How does a binder hold a patch of hydrophobic side chains set among acidic loops? That is the problem at this site on a DUF6894 domain-containing protein from Methylobacteriaceae. Nonpolar surface favors being covered, while the aspartates, glutamates and arginines around it need water or a polar partner.

Target sequence: MARYFFDIHDGADLRDEVGREIGDPLALRREALRVMTALMAAEAEDSQDSTLVLTVRNETGDGVMTIRLVCQIDDR

Starting nanobody sequence: QLQLVESGGGLVQAGGSMRLSCAASGTETILIAGWHRQAPGKQRELVAKIGLSSTHYDDSVKGRFTISRDNTKNTVYLQMNSLKVEDTAVYYCAAISLWDVDPEYWGQGTQVTVSS

This is the structural model for those sequences.
Amino acid sequence: MARYFFDIHDGADLRDEVGREIGDPLALRREALRVMTALMAAEAEDSQDSTLVLTVRNETGDGVMTIRLVCQIDDR
Amino acid sequence: QLQLVESGGGLVQAGGSMRLSCAASGTETILIAGWHRQAPGKQRELVAKIGLSSTHYDDSVKGRFTISRDNTKNTVYLQMNSLKVEDTAVYYCAAISLWDVDPEYWGQGTQVTVSS
């Protein structure tokens, strides 16, 4: 089991000071994607371009994963 | 698990202002939060929602209500200005936690009464 922290940026910053213990690396990826998709669903209510970045930190402060989710709307 | 506690409700005259607070207790951080309200005999309706930097408001409150958050206190606020009698309702805080995006957690509600 190791503790990981999700830091998120969408123009504003959310630094995760609590974290969660995850023993399964695949579960870590799954949880990070669940957070990103939940945020993108909330952003969709504004119907605007968005860029979401999630960085996974370990306990020593090292980034071990980065997820970028970009929504770009091009009306023609 | 998030436990959400609303505060700040009460009686106010029309045209007045009131600030609601929703504090999350427990070990989990708020990811997305919102305020809903339910007037007697009516369906619960979304009032305002906040992500990290994005906000959304129901048209009936736009320009009068402001949702905000303080991540260091794990708390969400609703500033209500220019209150109208039709704003009278029980106001509920709802939130999704950072590490458990299903289910949505709800507070027990706080009464807001606007008198003319």
């Amino acid at each position: 089991m190791a503790r990981y922290f999700f830091d998120i940026h969408d123009g504003a910053d959310l630094r995760d000071e609590v974290g969660r213990e995850i023993g399964d690396p695949l579960a870590l990826r799954r949880e990070a994607l669940r957070v990103m998709t939940a945020l993108m669903a909330a952003e969709a209510e504004d119907s605007q371009d968005s860029t979401l970045v999630l960085t996974v930190r370990n306990e020593t402060g090292d980034g071990v994963m980065t997820i970028r989710l970009v929504c770009q709307i091009d009306d023609r | 698990q998030l436990q959400l506690v609303e505060s700040g409700g009460g009686l106010v005259q029309a045209g007045g202002s009131m600030r609601l607070s929703c504090a999350a207790s427990g070990t989990e951080t708020i990811l997305i939060a919102g305020w809903h309200r339910q007037a007697p005999g009516k369906q619960r309706e979304l009032v305002a929602k906040i992500g990290l930097s994005s906000t959304h408001y129901d048209d009936s409150v736009k320009g009068r209500f402001t949702i905000s958050r303080d991540n260091t206190k794990n708390t969400v606020y609703l500033q209500m200005n220019s209150l109208k009698v039709e704003d009278t309702a029980v106001y509920y805080c709802a939130a999704i936690s950072l590490w458990d995006v299903d289910p949505e957690y709800w507070g027990q509600g706080t009464q807001v009464t606007v008198s003319s």

Residues are numbered sequentially along each chain, not by an antibody scheme. All structures and binding effects here are computed rather than measured, and may be mistaken.

## Round 1: L31V and T55Y

Should L31V with T55Y be considered a gain-of-binding variant?

Result: No, it is predicted to lose binding against the starting design. In CDR1, the binder's L31 rests against V35 and L39 of the target helix. The shorter valine keeps target L39 and picks up L14, but lets go of V35, and the binder's I32, L52 and L98 also lose helix contacts. In CDR2, tyrosine gives up T55's faint touch on target D46. A looser hold on the helix may be the cause, though neither change is tested alone.

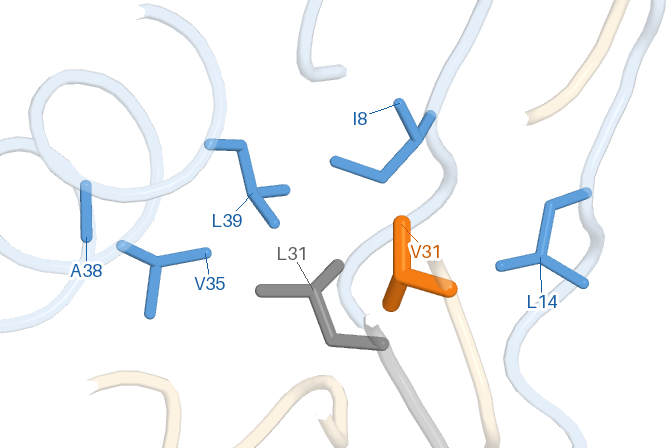
L31V with target I8, L14, V35, A38 and L39; in close-ups the old side chain is gray, the new one orange and target residues blue. Dashes in these pictures mark polar contacts in a single prediction; the text counts only contacts that most of the models share.

## Round 2: T55R and D100K

Is my colleague right that the T55R, D100K variant is predicted to bind more poorly than the starting design?

Result: No, predicted binding is comparable, and neither change is kept. Arginine at binder position 55 only grazes target D46, as threonine does. In CDR3, D100 brushes target R20, and lysine finds no lasting partner. Adding positive charge seems to achieve little at these edge positions, even against an acidic target.

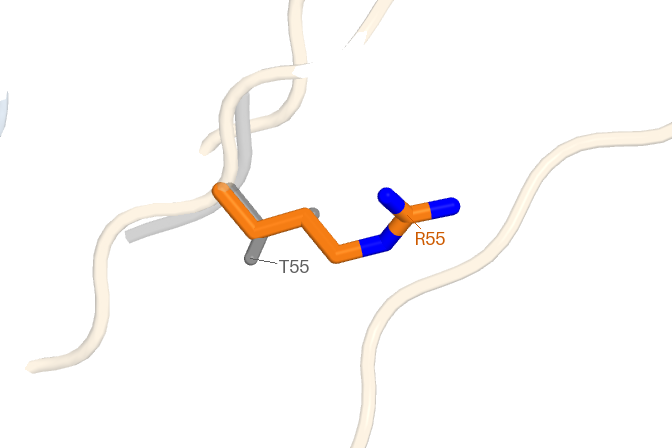
T55R, with no target residue near enough to be drawn.

## Round 3: K49Y and S53A

Would K49Y with S53A be expected to bind the target less well than the starting design?

Result: No, comparable binding is predicted, so the starting design stays. In CDR2, tyrosine replaces K49's salt bridge to target E45 with a hydrogen bond and leans on target A42. Alanine loses S53's hydrogen bonds to target D10, but the binder backbone at 52 and 53 now bonds to target E43, and binder H56 to target D46. The polar gains may offset the losses.

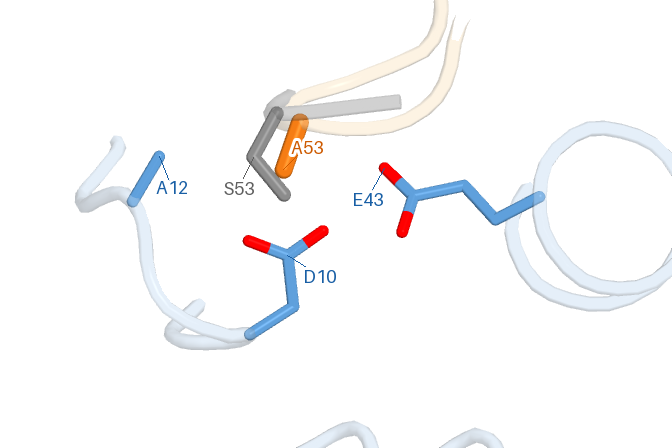
S53A with target D10, A12 and E43.

## Round 4: L31M and V101E

Is L31M with V101E a gain or a loss for binding, in your view?

Result: A large loss, by prediction. In the starting design, binder L31 covers target V35 and L39, while V101 in CDR3 lies against target R34 and V35. The variant cannot be placed reliably on the target, so its contacts are unknown. A longer side chain and a new charge may together disturb the fit around target V35.

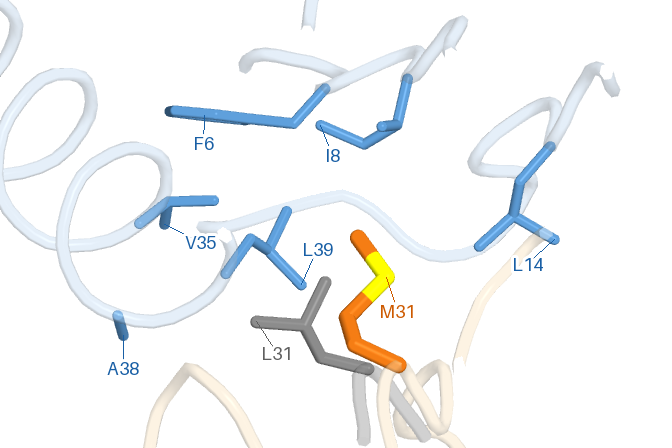
L31M with target F6, I8, L14, V35, A38 and L39.

## Round 5: T29M and L98R

Is the target predicted to be bound less tightly after T29M and L98R?

Result: Yes, far less tightly, according to the prediction. Binder T29 ordinarily touches target L14, and L98 in CDR3 sits among target F6, D16 and V35. No dependable bound structure emerges for the variant. Arginine may be costly to bury beside those hydrophobic residues, although methionine could share the blame.

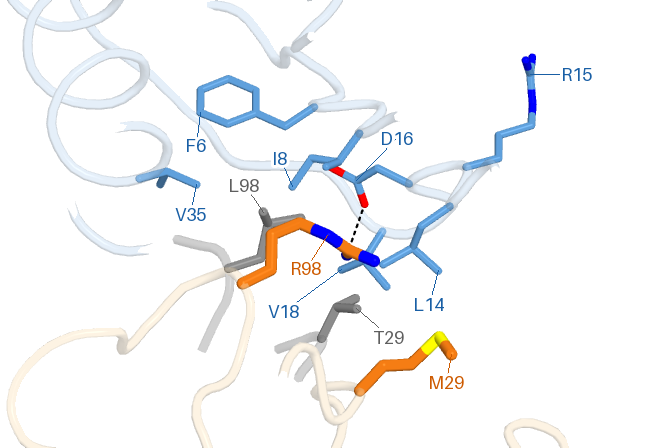
L98R and T29M with target F6, I8, L14, R15, D16, V18 and V35.

## Round 6: L31G and S53R

Would L31G with S53R leave the nanobody binding any differently?

Result: Yes, it is expected to bind much more weakly. Glycine removes the binder side chain that covers target V35 and L39, and bulky arginine replaces a serine hydrogen-bonded to target D10. The new arrangement is uncertain, but lost hydrophobic cover, a floppier CDR1 and crowding in CDR2 are all plausible costs.

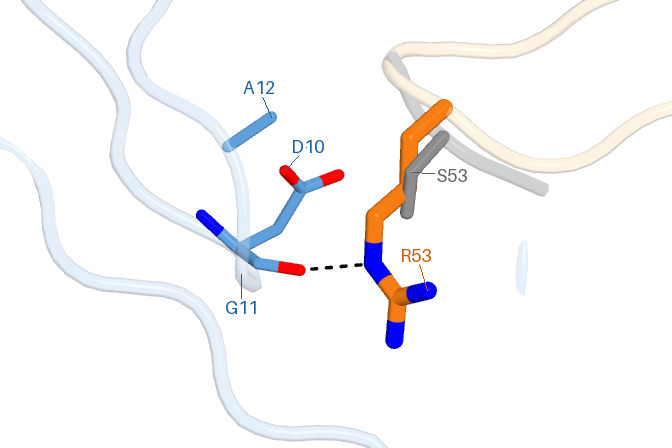
S53R with target D10, G11 and A12.

## Round 7: L98F

Does L98F count as a gain-of-binding variant?

Result: No, it is computed to lose binding. Binder L98 fits against target F6, D16 and V35, whereas the phenylalanine variant has no trustworthy placement. This lone change suggests that being hydrophobic is not enough here: a large, flat ring may fit poorly in a space that accepts branched leucine.

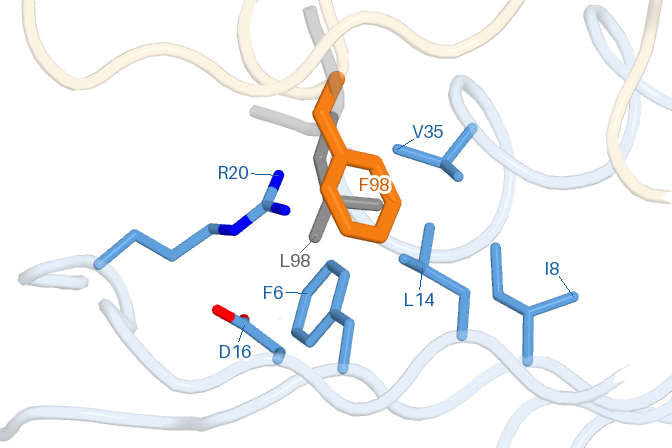
L98F with target F6, I8, L14, D16, R20 and V35.

## Round 8: L31Y and S54G

Is it true, as my colleague thinks, that L31Y with S54G is expected to bind more poorly?

Result: Yes, the prediction sides with your colleague by a wide margin. Tyrosine puts a bulky ring where binder L31 meets target V35 and L39, and glycine removes the hydroxyl of S54, a hydrogen-bond partner of target E43. Either could hurt, and the modelled complex is too uncertain to say which does.

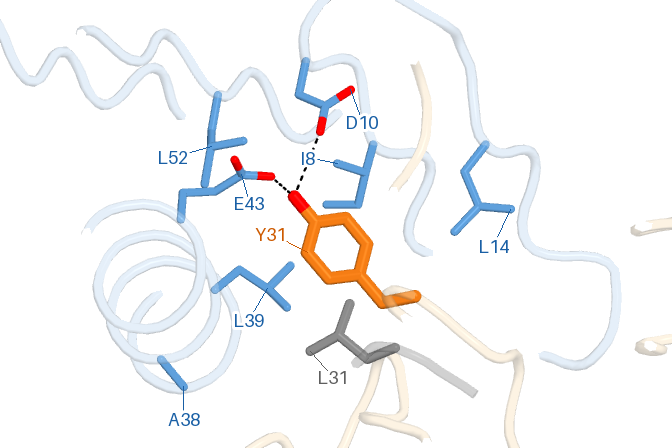
L31Y with the target's I8, D10, L14, A38, L39, E43 and L52.

## Round 9: V101E

Would V101E alone be expected to bind less well than the starting design?

Result: Yes, weaker binding is predicted. Glutamate at binder position 101 still lies along target R34, but loses valine's contact with target V35 and comes close to target E31. Repulsion between the acids and lost nonpolar contact probably outweigh a new backbone hydrogen bond from binder L98 to target R34. The loss is smaller than in round 4, suggesting that L31M adds harm there.

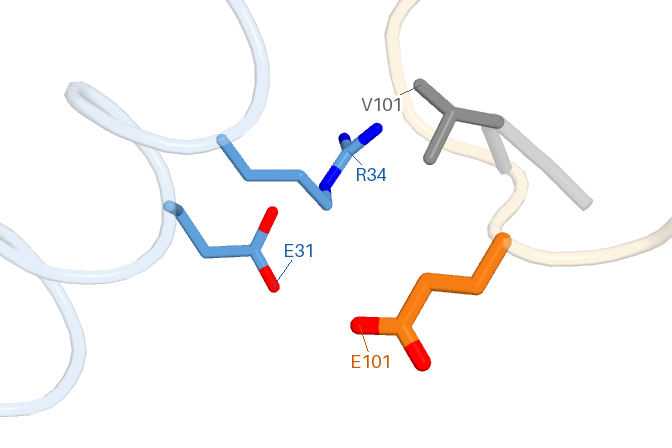
V101E with target E31 and R34, the old binder laid onto the new pose.

## Round 10: L98D and W99R

Would you kindly tell me whether L98D with W99R is a gain or a loss?

Result: Seemingly a heavy loss, as computed. In the starting CDR3, W99 spreads across target Y4, F5, F6, G19, R20 and I22, with a hydrogen bond to D16 and a backbone one to R20. The variant settles into no reliable arrangement. Aspartate at binder position 98 would face hydrophobic residues and the target's like-charged D16, a likely penalty, while arginine's share cannot be separated out.

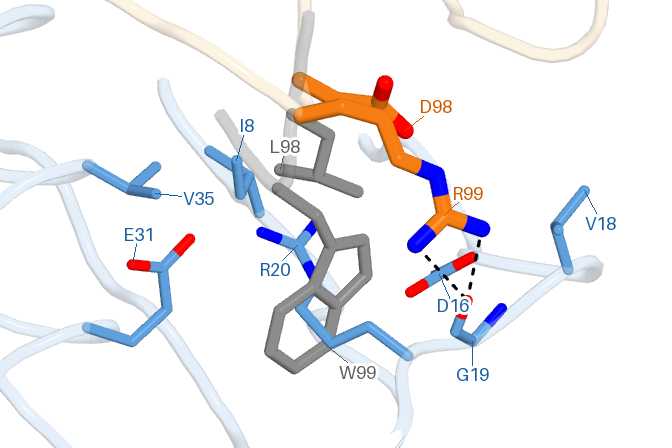
W99R and L98D with target I8, D16, V18, G19, R20, E31 and V35.

## Round 11: I30L and L98E

Is the target expected to be held less tightly after I30L and L98E?

Result: Yes, much less tightly in the prediction, and the starting design remains the best design so far. Binder I30 only skims target L14, which makes the change at L98 the stronger suspect. The variant's contacts cannot be assigned. Arginine, aspartate and glutamate at 98 all accompany large losses, though always alongside another change.

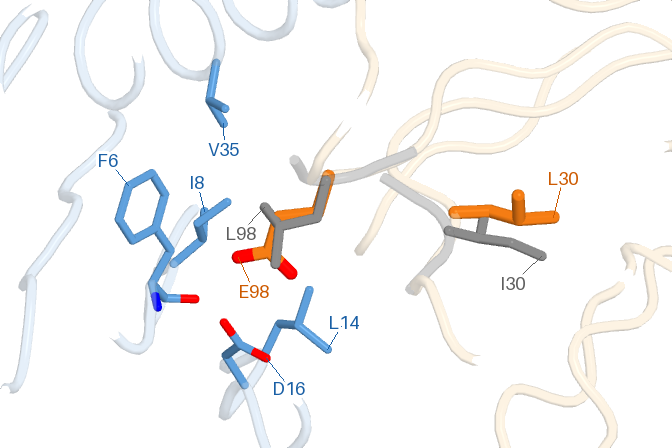
L98E and I30L with target F6, I8, L14, D16 and V35.

## Round 12: W99K

Would W99K make any difference to how well the target is bound?

Result: Yes, predicted binding is far stronger, and this becomes the best design so far. Lysine keeps the backbone hydrogen bond to target R20 but gives up tryptophan's broad packing and its bond to target D16. Binder L98 gains a backbone hydrogen bond to target R20 while leaving F6, and binder E28 loses its salt bridge to target R20.

With so much lost, the contacts do not readily explain the gain. Perhaps removing the bulky ring lets the CDR3 backbone lie more comfortably against the target strand.

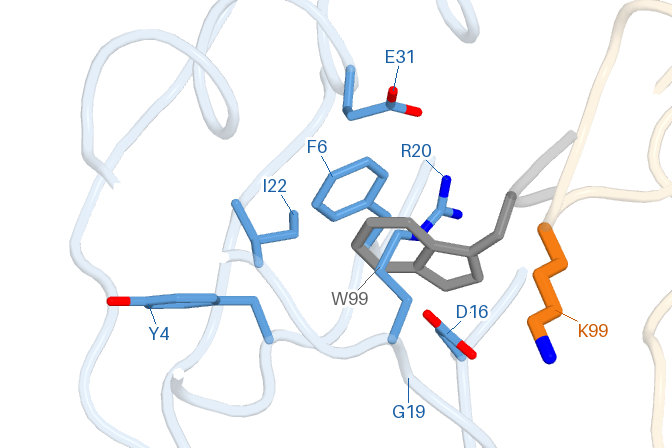
W99K with target Y4, F6, D16, G19, R20, I22 and E31.

## Round 13: S54T

Should S54T, added to the W99K design, be considered a gain of binding?

Result: No, its predicted effect is neutral, and it is not kept. Serine and threonine both rest against target E43 and hydrogen-bond to it, so the extra methyl group seems to add little. Nearby, binder L52 gains contact with target H9, and binder S53 loses its bond to the backbone of target D10.

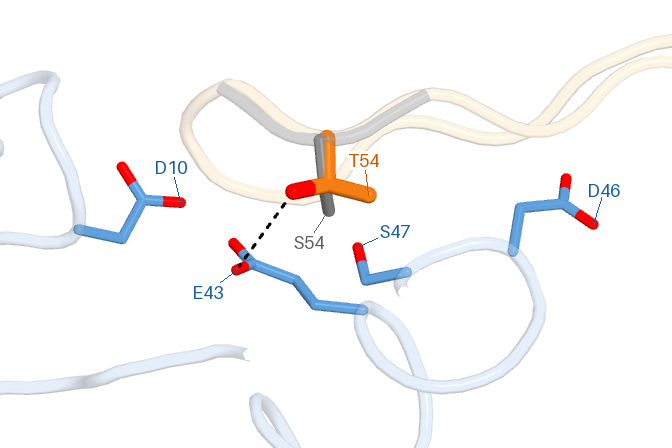
S54T with target D10, E43, D46 and S47.

## Round 14: T29I and S54N

My colleague thinks T29I with S54N would be expected to bind more poorly than the best design so far. Do you agree?

Result: No, it is predicted to bind more strongly, and both changes are carried forward. Where binder T29 touches only target L14, isoleucine also reaches D16 and V18 along that loop. Asparagine preserves serine's interactions with target E43. Binder L52 gains a backbone hydrogen bond to target E43, binder H56 shifts from target E45 to D46, and binder S53 loses its bond to the target D10 backbone. Wider nonpolar cover from position 29 is a reasonable explanation, but neither change is isolated.

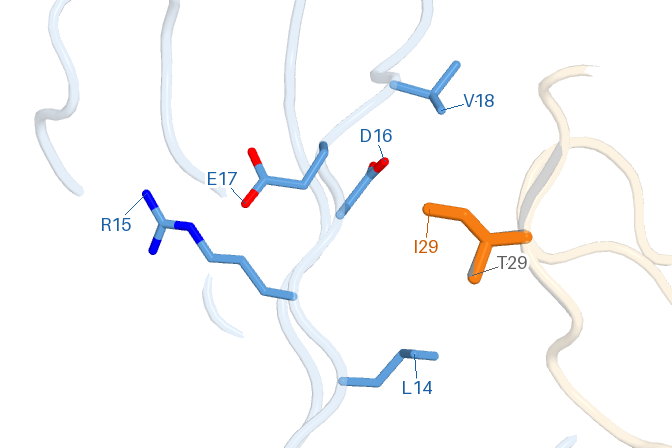
T29I with target L14, R15, D16, E17 and V18.

## Round 15: I30Y and T55V

Would I30Y with T55V be expected to bind less well than the best design so far?

Result: Yes, far weaker binding is predicted, and both are dropped. Binder I30 and T55 make only glancing contact with target L14 and D46, respectively, and their replacements hold on to nothing. The damage may be indirect: binder I29 loses target V18, and binder L31 comes away from target V35 and L39. A residue at the margin may still shape the loop that positions its neighbors.

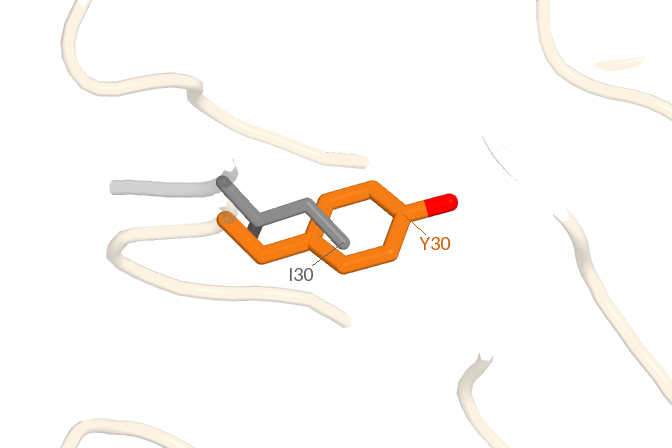
I30Y, with no target residue near enough to be drawn.

## Round 16: L52I and K99Q

In your view, is L52I with K99Q a gain or a loss?

Result: A predicted gain, and both changes join the best design so far. In CDR2, isoleucine retains leucine's contacts with target I8, D10, L14 and L39 and the backbone bond to E43, while trading target H9 for A12. In CDR3, glutamine keeps the backbone bond to target R20, adds a hydrogen bond to D16 and meets V18. Its neutral amide may suit this partly polar loop, but the credit belongs to the pair.

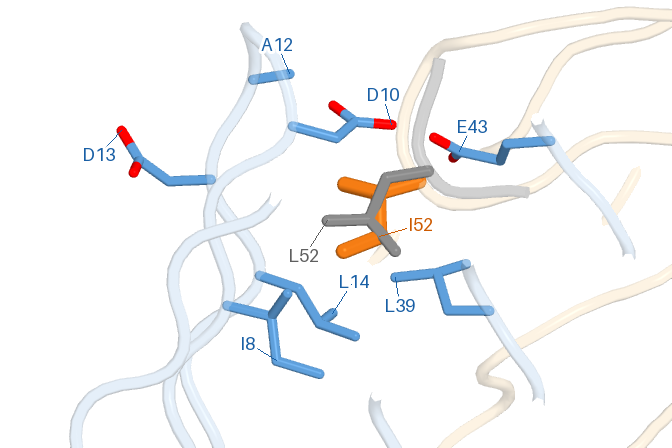
L52I with target I8, D10, A12, D13, L14, L39 and E43.

## Round 17: I29L and I52H

Is the target predicted to be bound less tightly after I29L and I52H?

Result: Yes, far less tightly as modelled, so neither is kept. Leucine at binder position 29 retains target D16 and V18 but loses L14. Histidine keeps I52's contacts, reaches target D13, and adds hydrogen bonds to target D10 and the backbone of A12 and L14, while binder S53 loses its backbone bond to target D10. The new bonds may not repay the cost of burying a polar ring and losing the CDR1 contact.

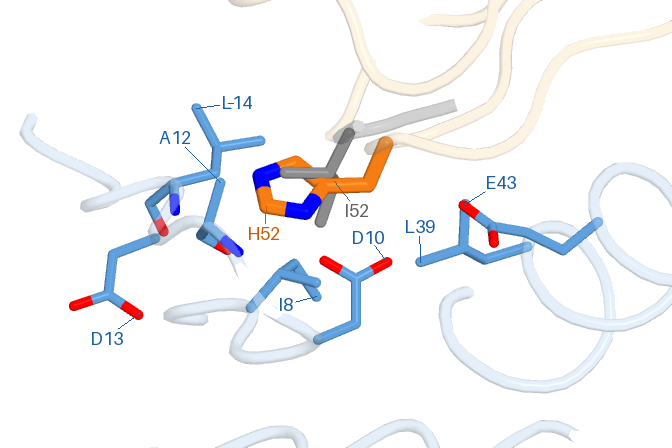
I52H with target I8, D10, A12, D13, L14, L39 and E43.

## The overall best design

The design from round 16 ranks highest, with predicted binding far better than the start. It carries T29I, L52I, S54N and W99Q.

Its sequence: QLQLVESGGGLVQAGGSMRLSCAASGTEIILIAGWHRQAPGKQRELVAKIGISNTHYDDSVKGRFTISRDNTKNTVYLQMNSLKVEDTAVYYCAAISLQDVDPEYWGQGTQVTVSS

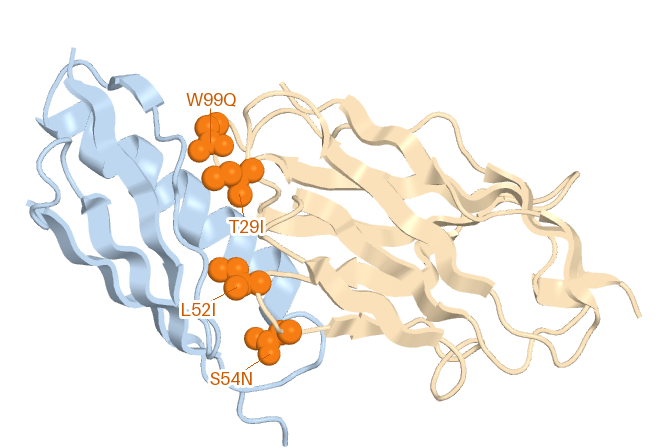
The final complex, with the target pale blue, the binder pale orange and side chains that differ from the start as orange spheres.

## What does this target want from a binder?

The predictions favor medium-sized aliphatic side chains over the hydrophobic patch. Binder L31, I32, L98 and V101 cover the target helix around V35, A38 and L39, while binder I29 and I52 meet the target loop around L14. Shape appears to matter, since every variant that replaces L31 or L98 ranks lower.

Around that core, they favor polar partners for the target's charged residues. Binder S53 pairs with target D10, N54 with target E43, K49 with target E45, H56 with target D46, and D102 with target R34, with some latitude at binder positions 49, 53 and 54. At 99, they prefer flexible, polar lysine or glutamine to tryptophan, with the CDR3 backbone bonded to target R20.

They disfavor phenylalanine at binder position 98 and glutamate at 101. On the less certain evidence of paired changes, they also argue against charge at 98, histidine at 52 with leucine at 29, and changes at the margin that draw binder L31 off the target helix.